# Side-chain swaps in a nanobody against FlgN

The nanobody in this study covered a helical surface of the Leptospira protein FlgN, where leucine, methionine, isoleucine and valine lie among charged side chains. All structures and binding outcomes described here were computed, and none was measured.

FlgN target: MKQEEWLEQLTKLFQDEINLYSNVLELEIQKSTAIVQADGKSLESITKKTYELLVMASEIERVRMKSIEEVYRSKNFDFPETGAPTLSDFLNRLDRDSNYRLKEFGSSLKSILHRLKEKIKSNEKLILTRQEILSKTIEAMKEKAMESEINTYGSGKNPERKQTKRQSLMLNASA

Starting nanobody: QVQLQESGGGLVQAGGSLRLSCAASGNIVSNNGMGWYRQAPGKEREFVAAILTAGIAFYADSVKGRFTISRDNAKNTVYLQMNSLKPEDTAVYYCASIRRPYWGQGTQVTVSS

Computed backbone of the complex, before any changes:
Amino acid sequence: MKQEEWLEQLTKLFQDEINLYSNVLELEIQKSTAIVQADGKSLESITKKTYELLVMASEIERVRMKSIEEVYRSKNFDFPETGAPTLSDFLNRLDRDSNYRLKEFGSSLKSILHRLKEKIKSNEKLILTRQEILSKTIEAMKEKAMESEINTYGSGKNPERKQTKRQSLMLNASA
Amino acid sequence: QVQLQESGGGLVQAGGSLRLSCAASGNIVSNNGMGWYRQAPGKEREFVAAILTAGIAFYADSVKGRFTISRDNAKNTVYLQMNSLKPEDTAVYYCASIRRPYWGQGTQVTVSS
């Protein structure tokens, strides 16, 4: 493979990967708002789009790694014992001009992936916190209903079954 | 102001073919991943196909093997070749950048049995 062809192809693969993850990050930021506002339709839409983009990003990463391996073979670079070269190892083996053209993509990709991972974790905690608050609210409502039933009917066994069903149904509904 | 314009829709018999075109202004096609989406009456808009700047294409399972997305960067145009069309493919088809899809009028595809 000629030097300019592999370099151009890798540039486009890095650009695609960075752009896909940047879009996923933007969607994850929008997801925070949808969670806070209890906007189930927006949350569902954002989650579907995020999944589609992540599938594409995963495949682009695979193709990029394959392209890097082809460069290793064509330039007779030694492969690591793990079988897959790291991005840092690859960049360090390149001539000055090729390294200069590609190094910022590596930094951008690492930065975006770190930010995305942190935002995903933050959103997961936010969702869990809202689910926990809703569950405690349902339990409190069930306890008040049990107190009213006990004062009226004098039975304790039935509330346990009602509690379990109501909690399950409420957790399946959008907040 | 519409930056993307879909065309090539129409009425076709089941088993037939159509070629959709998406003409863009500027360098949108060459600098962005581009996608085709569709919306049937009463259904949500769904992903059909995408082609990224590196030339890698992605397809929804329902159209794999029947549809082909391509791009011509010199014409700043994206195409969707649709073969072996089924009545279930009937929808309004939209093209958009996958980064921030903005929905225009689209192009109607109707597949009769």

Numbering runs sequentially along each chain, not by an antibody scheme. At the start, the binder's CDR2 loop lay against target K12, L13, D16, M56, E59, I60 and V63. Framework Y37 hydrogen-bonded to target K49, framework F47 touched target M56, and CDR3 residues R99 and R100 formed salt bridges with target E26.

Every swap below was in the binder. Each design was built on and compared with the working design, the best one up to that point.

## R99T

R99T, in CDR3, was predicted to be helpful. Arginine's salt bridge to target E26 gave way to threonine resting against target N23, with a backbone hydrogen bond to it, although binder F58 lost touch with target I60. Exposed salt bridges often contribute little, so a short side chain sitting close to the helix may have been the better fit. This became the working design.

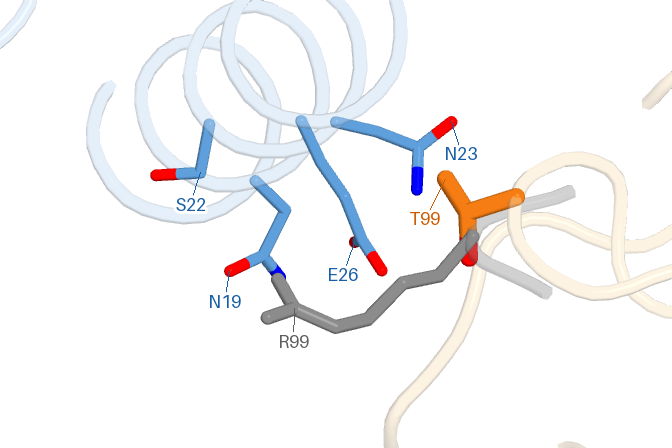
R99T near target N19, S22, N23 and E26, with the old side chain gray, the new one orange and target residues blue. Dashes in these pictures mark polar contacts in a single prediction; the text goes by what most predictions agree on, which may be fewer bonds.

## T53I+T99S

T53I+T99S was predicted to be harmless but brought no gain. In CDR2, T53 had hydrogen-bonded to target D16 through both backbone and side chain, and isoleucine has no hydroxyl to offer. The nanobody adopted another pose, with I53 at target E61 and S99 leaving target N23 for S58 and E59. Neither swap was kept.

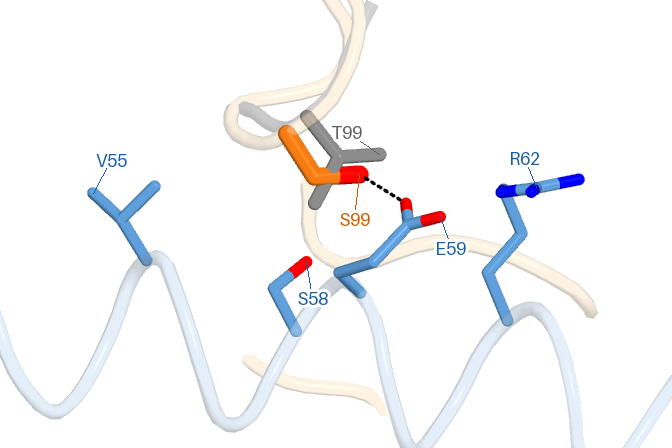
T99S near target V55, S58, E59 and R62, with the old binder laid onto the new pose.

## L52F+A54R

Enlarging two CDR2 residues with L52F+A54R was predicted to be harmful. F52 added target L20 and M56 to leucine's contacts. A54 had nestled against target K12 and L13 and bonded to D16 through its backbone, whereas arginine reached toward Q9, V63 and S67. Binder T53 lost its side-chain bond to target D16, and binder Y37 its bond to target K49. The extra bulk probably unseated the loop.

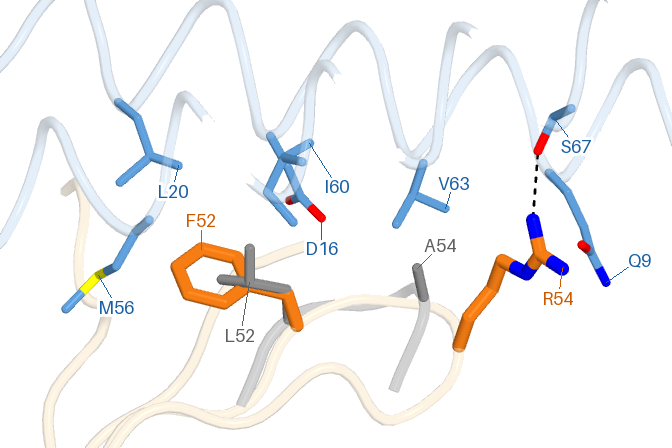
A54R and L52F with target Q9, D16, L20, M56, I60, V63 and S67, the old binder laid onto the new pose.

## A50M+I98T

The prediction for A50M+I98T was also harmful. In CDR2, methionine touched target M56 just as alanine had. In CDR3, the backbone hydrogen bond of position 98 moved from target K49 to N23, and binder Y37 let go of K49 too. Losing that attachment may explain the result, though either swap could have caused it.

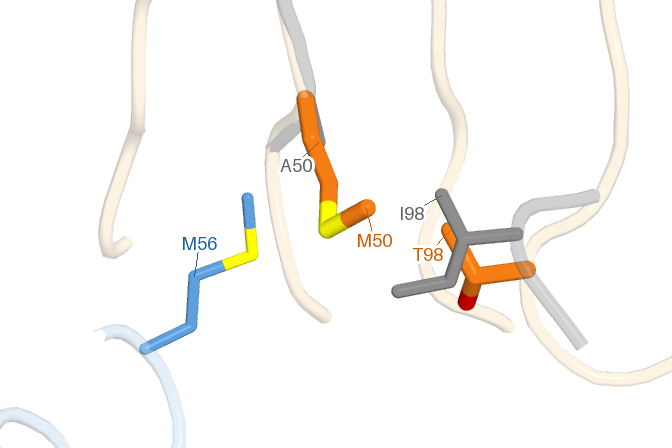
I98T and A50M with target M56, the old binder laid onto the new pose.

## L52M+P101G

L52M+P101G was predicted to be helpful. M52 kept leucine's contacts with target D16 and I60 and also reached L20, plausibly because its flexible chain could follow the hydrophobic surface. Binder F58 regained target I60, and binder T99 met target L20. Position 101 in CDR3 had no lasting contact as either residue, but glycine may have loosened the loop, so the credit cannot be divided. Both swaps joined the working design.

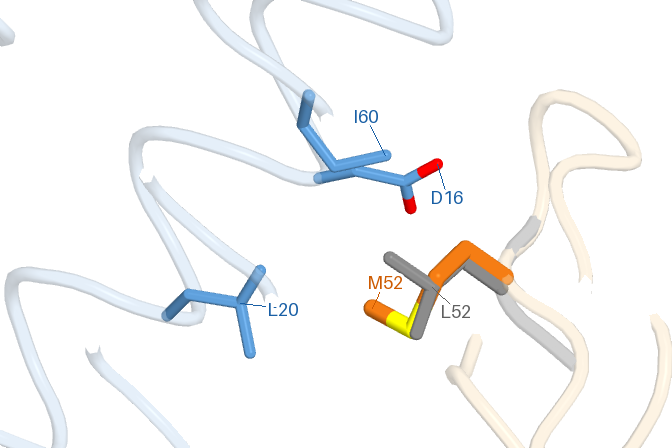
L52M with target D16, L20 and I60.

## T53I+I98V

Pairing the swaps T53I+I98V was predicted to be harmful. The pose changed: position 53 left target D16 for E61 and M65, while position 98 traded its backbone bond to target K49 for contact with V55 and S58. Removing the threonine hydroxyl may have released CDR2 from its site.

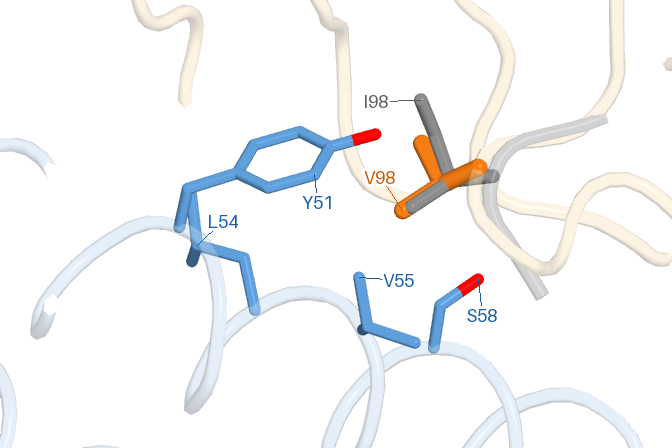
I98V near target Y51, L54, V55 and S58, with the old binder laid onto the new pose.

## I98V

On its own, I98V was predicted to be harmless. Valine preserved the backbone bond to target K49, which evidently did not need isoleucine's extra carbon. This pointed to T53I as the likelier cause of the preceding shift. With nothing gained, the working design retained I98.

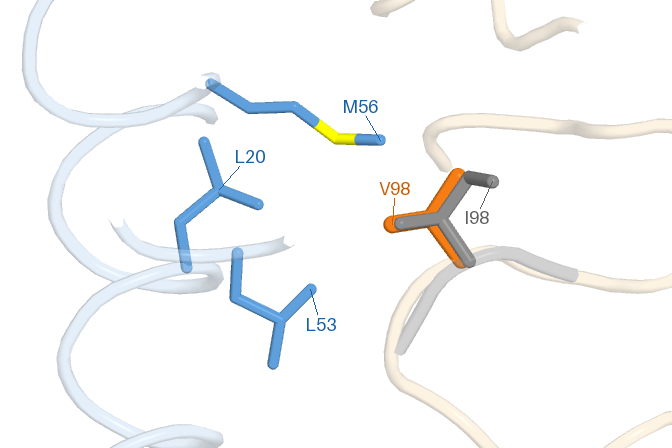
I98V near target L20, L53 and M56.

## R100K

R100K made no appreciable difference to predicted binding. By this stage R100 had no persistent partner on the target, and lysine, with the same charge, found none either. Arginine stayed.

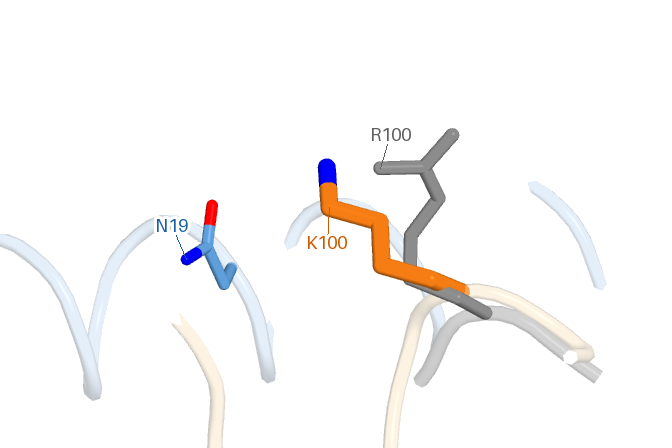
R100K near target N19.

## A54V+F58G+I98V+T99S

A54V+F58G+I98V+T99S was predicted to be very harmful. No reliable pose emerged, so new contacts could not be read. The swaps enlarged an alanine fitted against target K12 and L13, removed a ring lying over target M56, E59 and I60, and trimmed both CDR3 contact residues. Only I98V had been tested alone, and it was tolerated, which cast suspicion on the others.

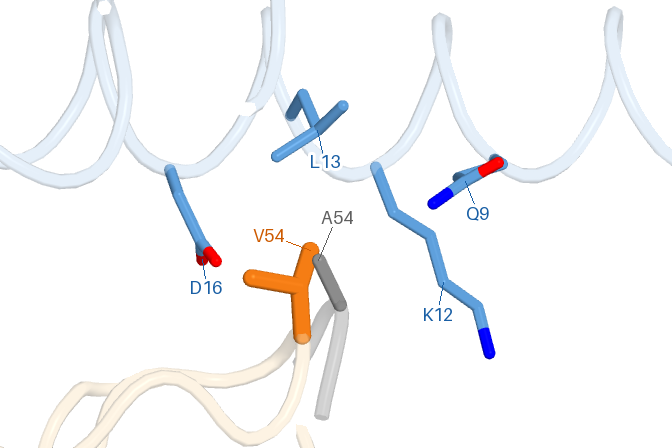
A54V with target Q9, K12, L13 and D16.

## N31T+T53I

N31T+T53I came out as harmful in the prediction. Once more the nanobody moved, with I53 at target E61 and M65 instead of D16. CDR1 position 31, previously without a stable contact, only grazed target R62 and E69. In these surroundings, the T53 hydroxyl seemed to help hold the original pose.

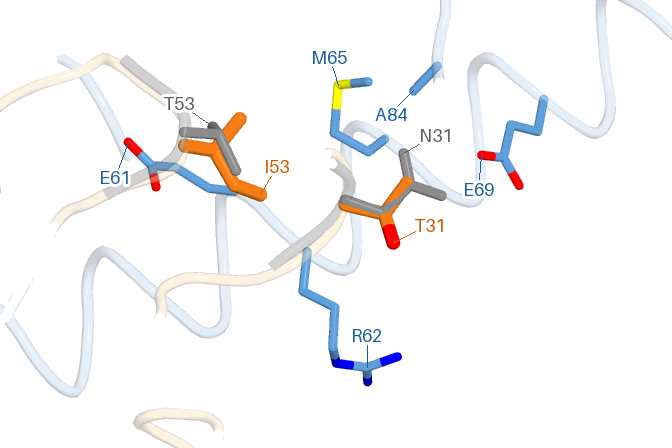
T53I and N31T near target E61, R62, M65, E69 and A84, with the old binder laid onto the new pose.

## G33P+T53I+A57L+I98V

Together, G33P+T53I+A57L+I98V were predicted to be helpful. This time I53 kept the backbone bond to target D16 and lay against K12, Q15 and D16. In CDR1, P33 met target N19, where glycine had made no lasting contact. V98 held its bond to target K49, and L57 in CDR2 stayed clear of the target. Binder T99 gained target N19 but lost its bond to N23, and binder M52 left target L20.

Proline restricts a backbone, and its new contact may have steadied the pose enough for isoleucine to fit, although an indirect effect of L57 was also possible. All four swaps were carried forward.

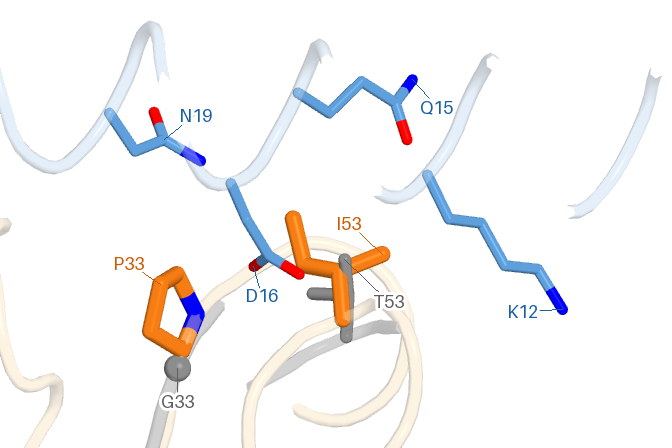
T53I and G33P with target K12, Q15, D16 and N19.

## N31F+I53V+F58P+T99I

N31F+I53V+F58P+T99I was predicted to be strongly harmful. V53 no longer reached target Q15, P58 kept only M56 of the patch the ring had covered, and I99 and F31 both missed target N19. Binder P33 also left N19, and binder V98 lost its bond to target K49. A new backbone bond from binder R45 to target K48 apparently could not offset such widespread loosening.

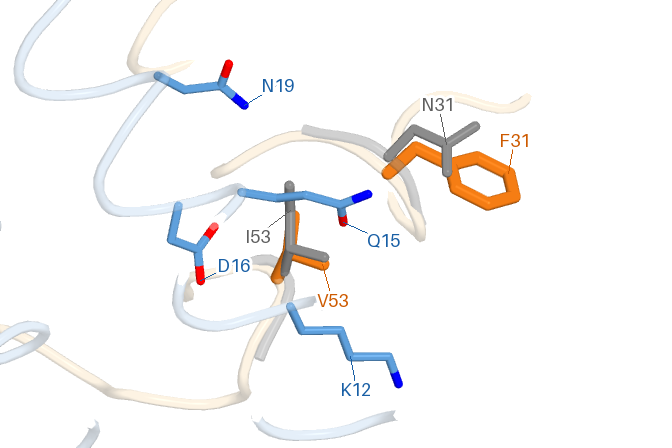
I53V and N31F with target K12, Q15, D16 and N19.

## F58G

Tested alone, F58G was predicted to be harmful. Phenylalanine had covered target M56, E59 and I60, and glycine engaged none of them. This isolated the value of F58, most likely because its broad ring shielded hydrophobic surface from water.

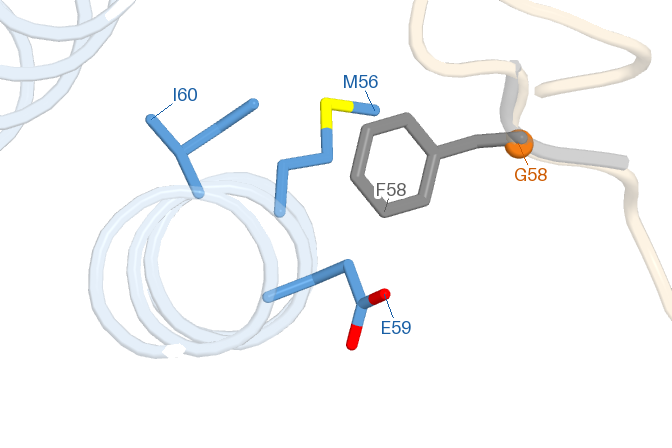
F58G with target M56, E59 and I60.

## I56L+V98P

For I56L+V98P, the predicted effect was harmful. In CDR2, leucine reproduced isoleucine's contacts with target I60 and V63. Proline, which has no backbone NH and constrains a loop, lost the bond from position 98 to target K49. Binder Y37 also released K49, and framework E44 exchanged a salt bridge with target K48 for a hydrogen bond to S45. The contacts made V98P the likelier cause.

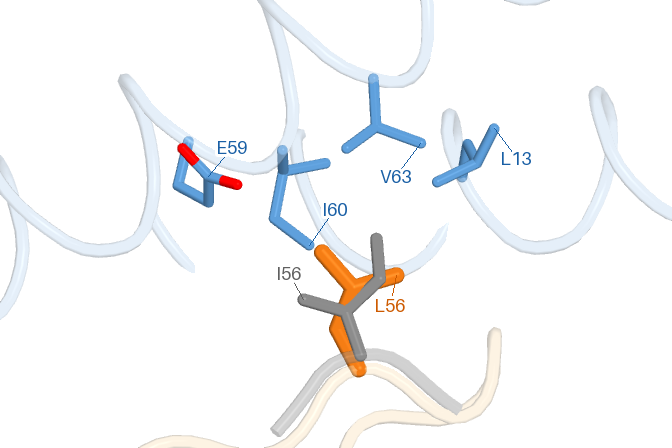
I56L with target L13, E59, I60 and V63.

## V98E+T99K

Adding charges to CDR3 through V98E+T99K was predicted to be harmful. E98 lost the backbone bond to target K49 and merely brushed N23, while K99 kept target N19 but gave up L20 and N23. Binder Y37, E44 and M52 lost their links to target K49, K48 and I60, respectively. Long, charged side chains probably suited this partly hydrophobic surface poorly.

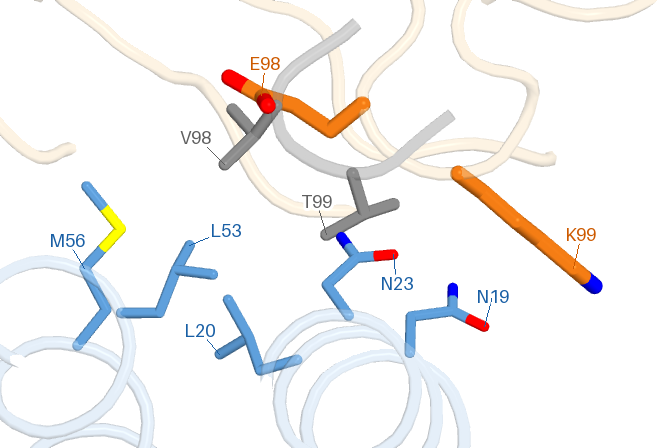
T99K and V98E near target N19, L20, N23, L53 and M56.

## P33T+A54D

P33T+A54D was predicted to be severely harmful. D54 retained alanine's contacts but put a negative charge beside target D16, where repulsion would be expected. T33 gave up proline's contact with target N19 and only skimmed D16. Binder Y37, E44 and I53 also lost target K49, K48 and Q15, respectively. Both swaps may have contributed.

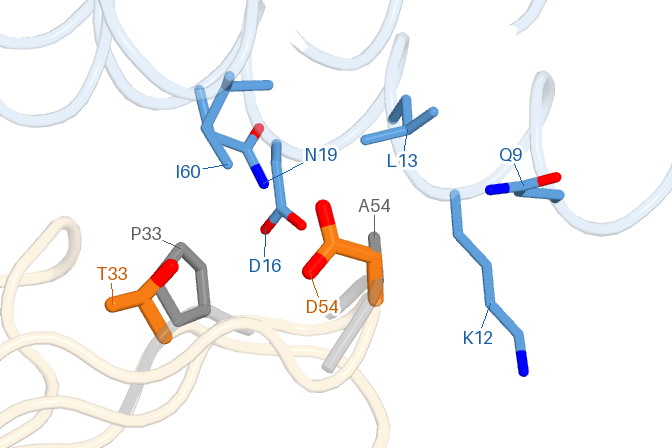
A54D and P33T with target Q9, K12, L13, D16, N19 and I60.

## N31R

N31R was predicted to be harmless. Like asparagine, arginine only grazed target N19. The salt bridge from binder E44 to target K48 disappeared without evident cost, suggesting that it was dispensable. The swap was not kept.

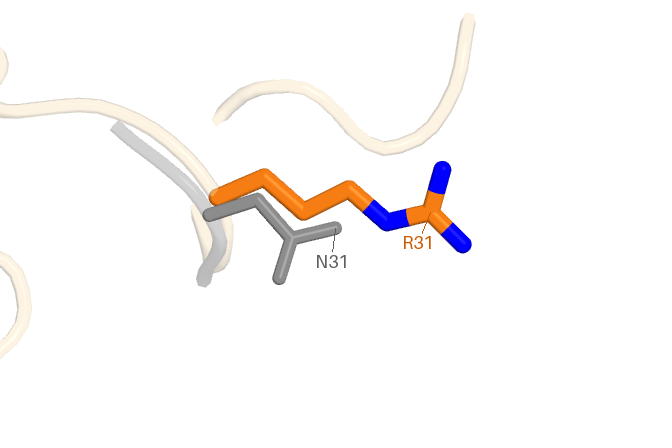
N31R, with no target residue close enough to be drawn.

## R100Q

Removing a charge with R100Q was predicted to be neutral. Glutamine made only a glancing contact with target K49, where arginine had had no regular partner, consistent with a position at the edge of the interface. The working design was unchanged.

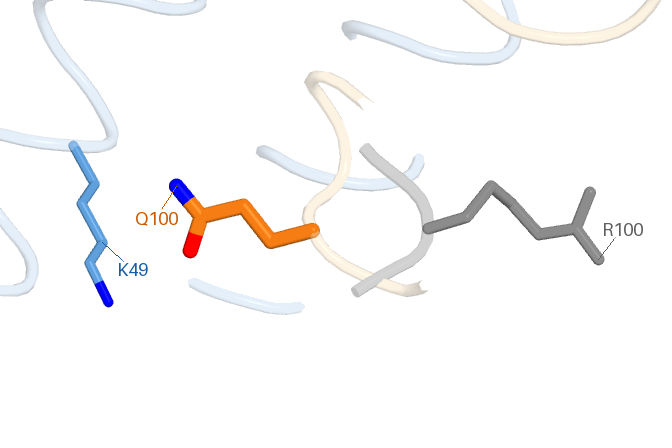
R100Q near target K49, with the old binder laid onto the new pose.

## The final design

The best design overall carried G33P+L52M+T53I+A57L+I98V+R99T+P101G. It was predicted to bind far better than the starting nanobody, with a confidently modelled interface.

Final nanobody: QVQLQESGGGLVQAGGSLRLSCAASGNIVSNNPMGWYRQAPGKEREFVAAIMIAGILFYADSVKGRFTISRDNAKNTVYLQMNSLKPEDTAVYYCASVTRGYWGQGTQVTVSS

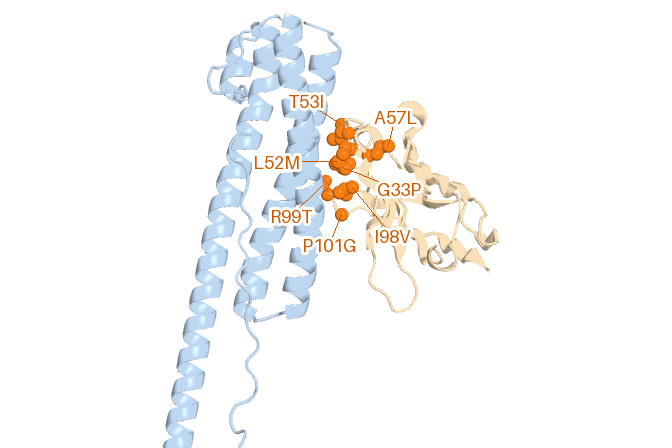
The whole final complex, with the target pale blue, the binder pale orange and side chains that differ from the start as orange spheres.

## What FlgN wants from a binder

The predictions favored a closely fitted, largely hydrophobic CDR2. Binder F58 supplied a broad ring over target M56, E59 and I60, flanked by aliphatic I56, flexible M52 and framework F47. The backbones of binder positions 53 and 54 bonded to target D16, with small, uncharged alanine preferred at 54. Isoleucine at 53 was favored only in the design that also introduced P33, against target N19, and L57. Without them, threonine held the pose.

In CDR3, the predictions favored isoleucine or valine at 98, whose backbone joined binder Y37 in holding target K49, and compact threonine at 99 against target N19, L20 and N23. Binder position 31 tolerated arginine, and position 100 accepted lysine or glutamine.

The predictions argued against removing the ring at 58. Judging from combined swaps, they also disfavored bulk or negative charge at 54, proline at 98, and charged side chains at 98 and 99.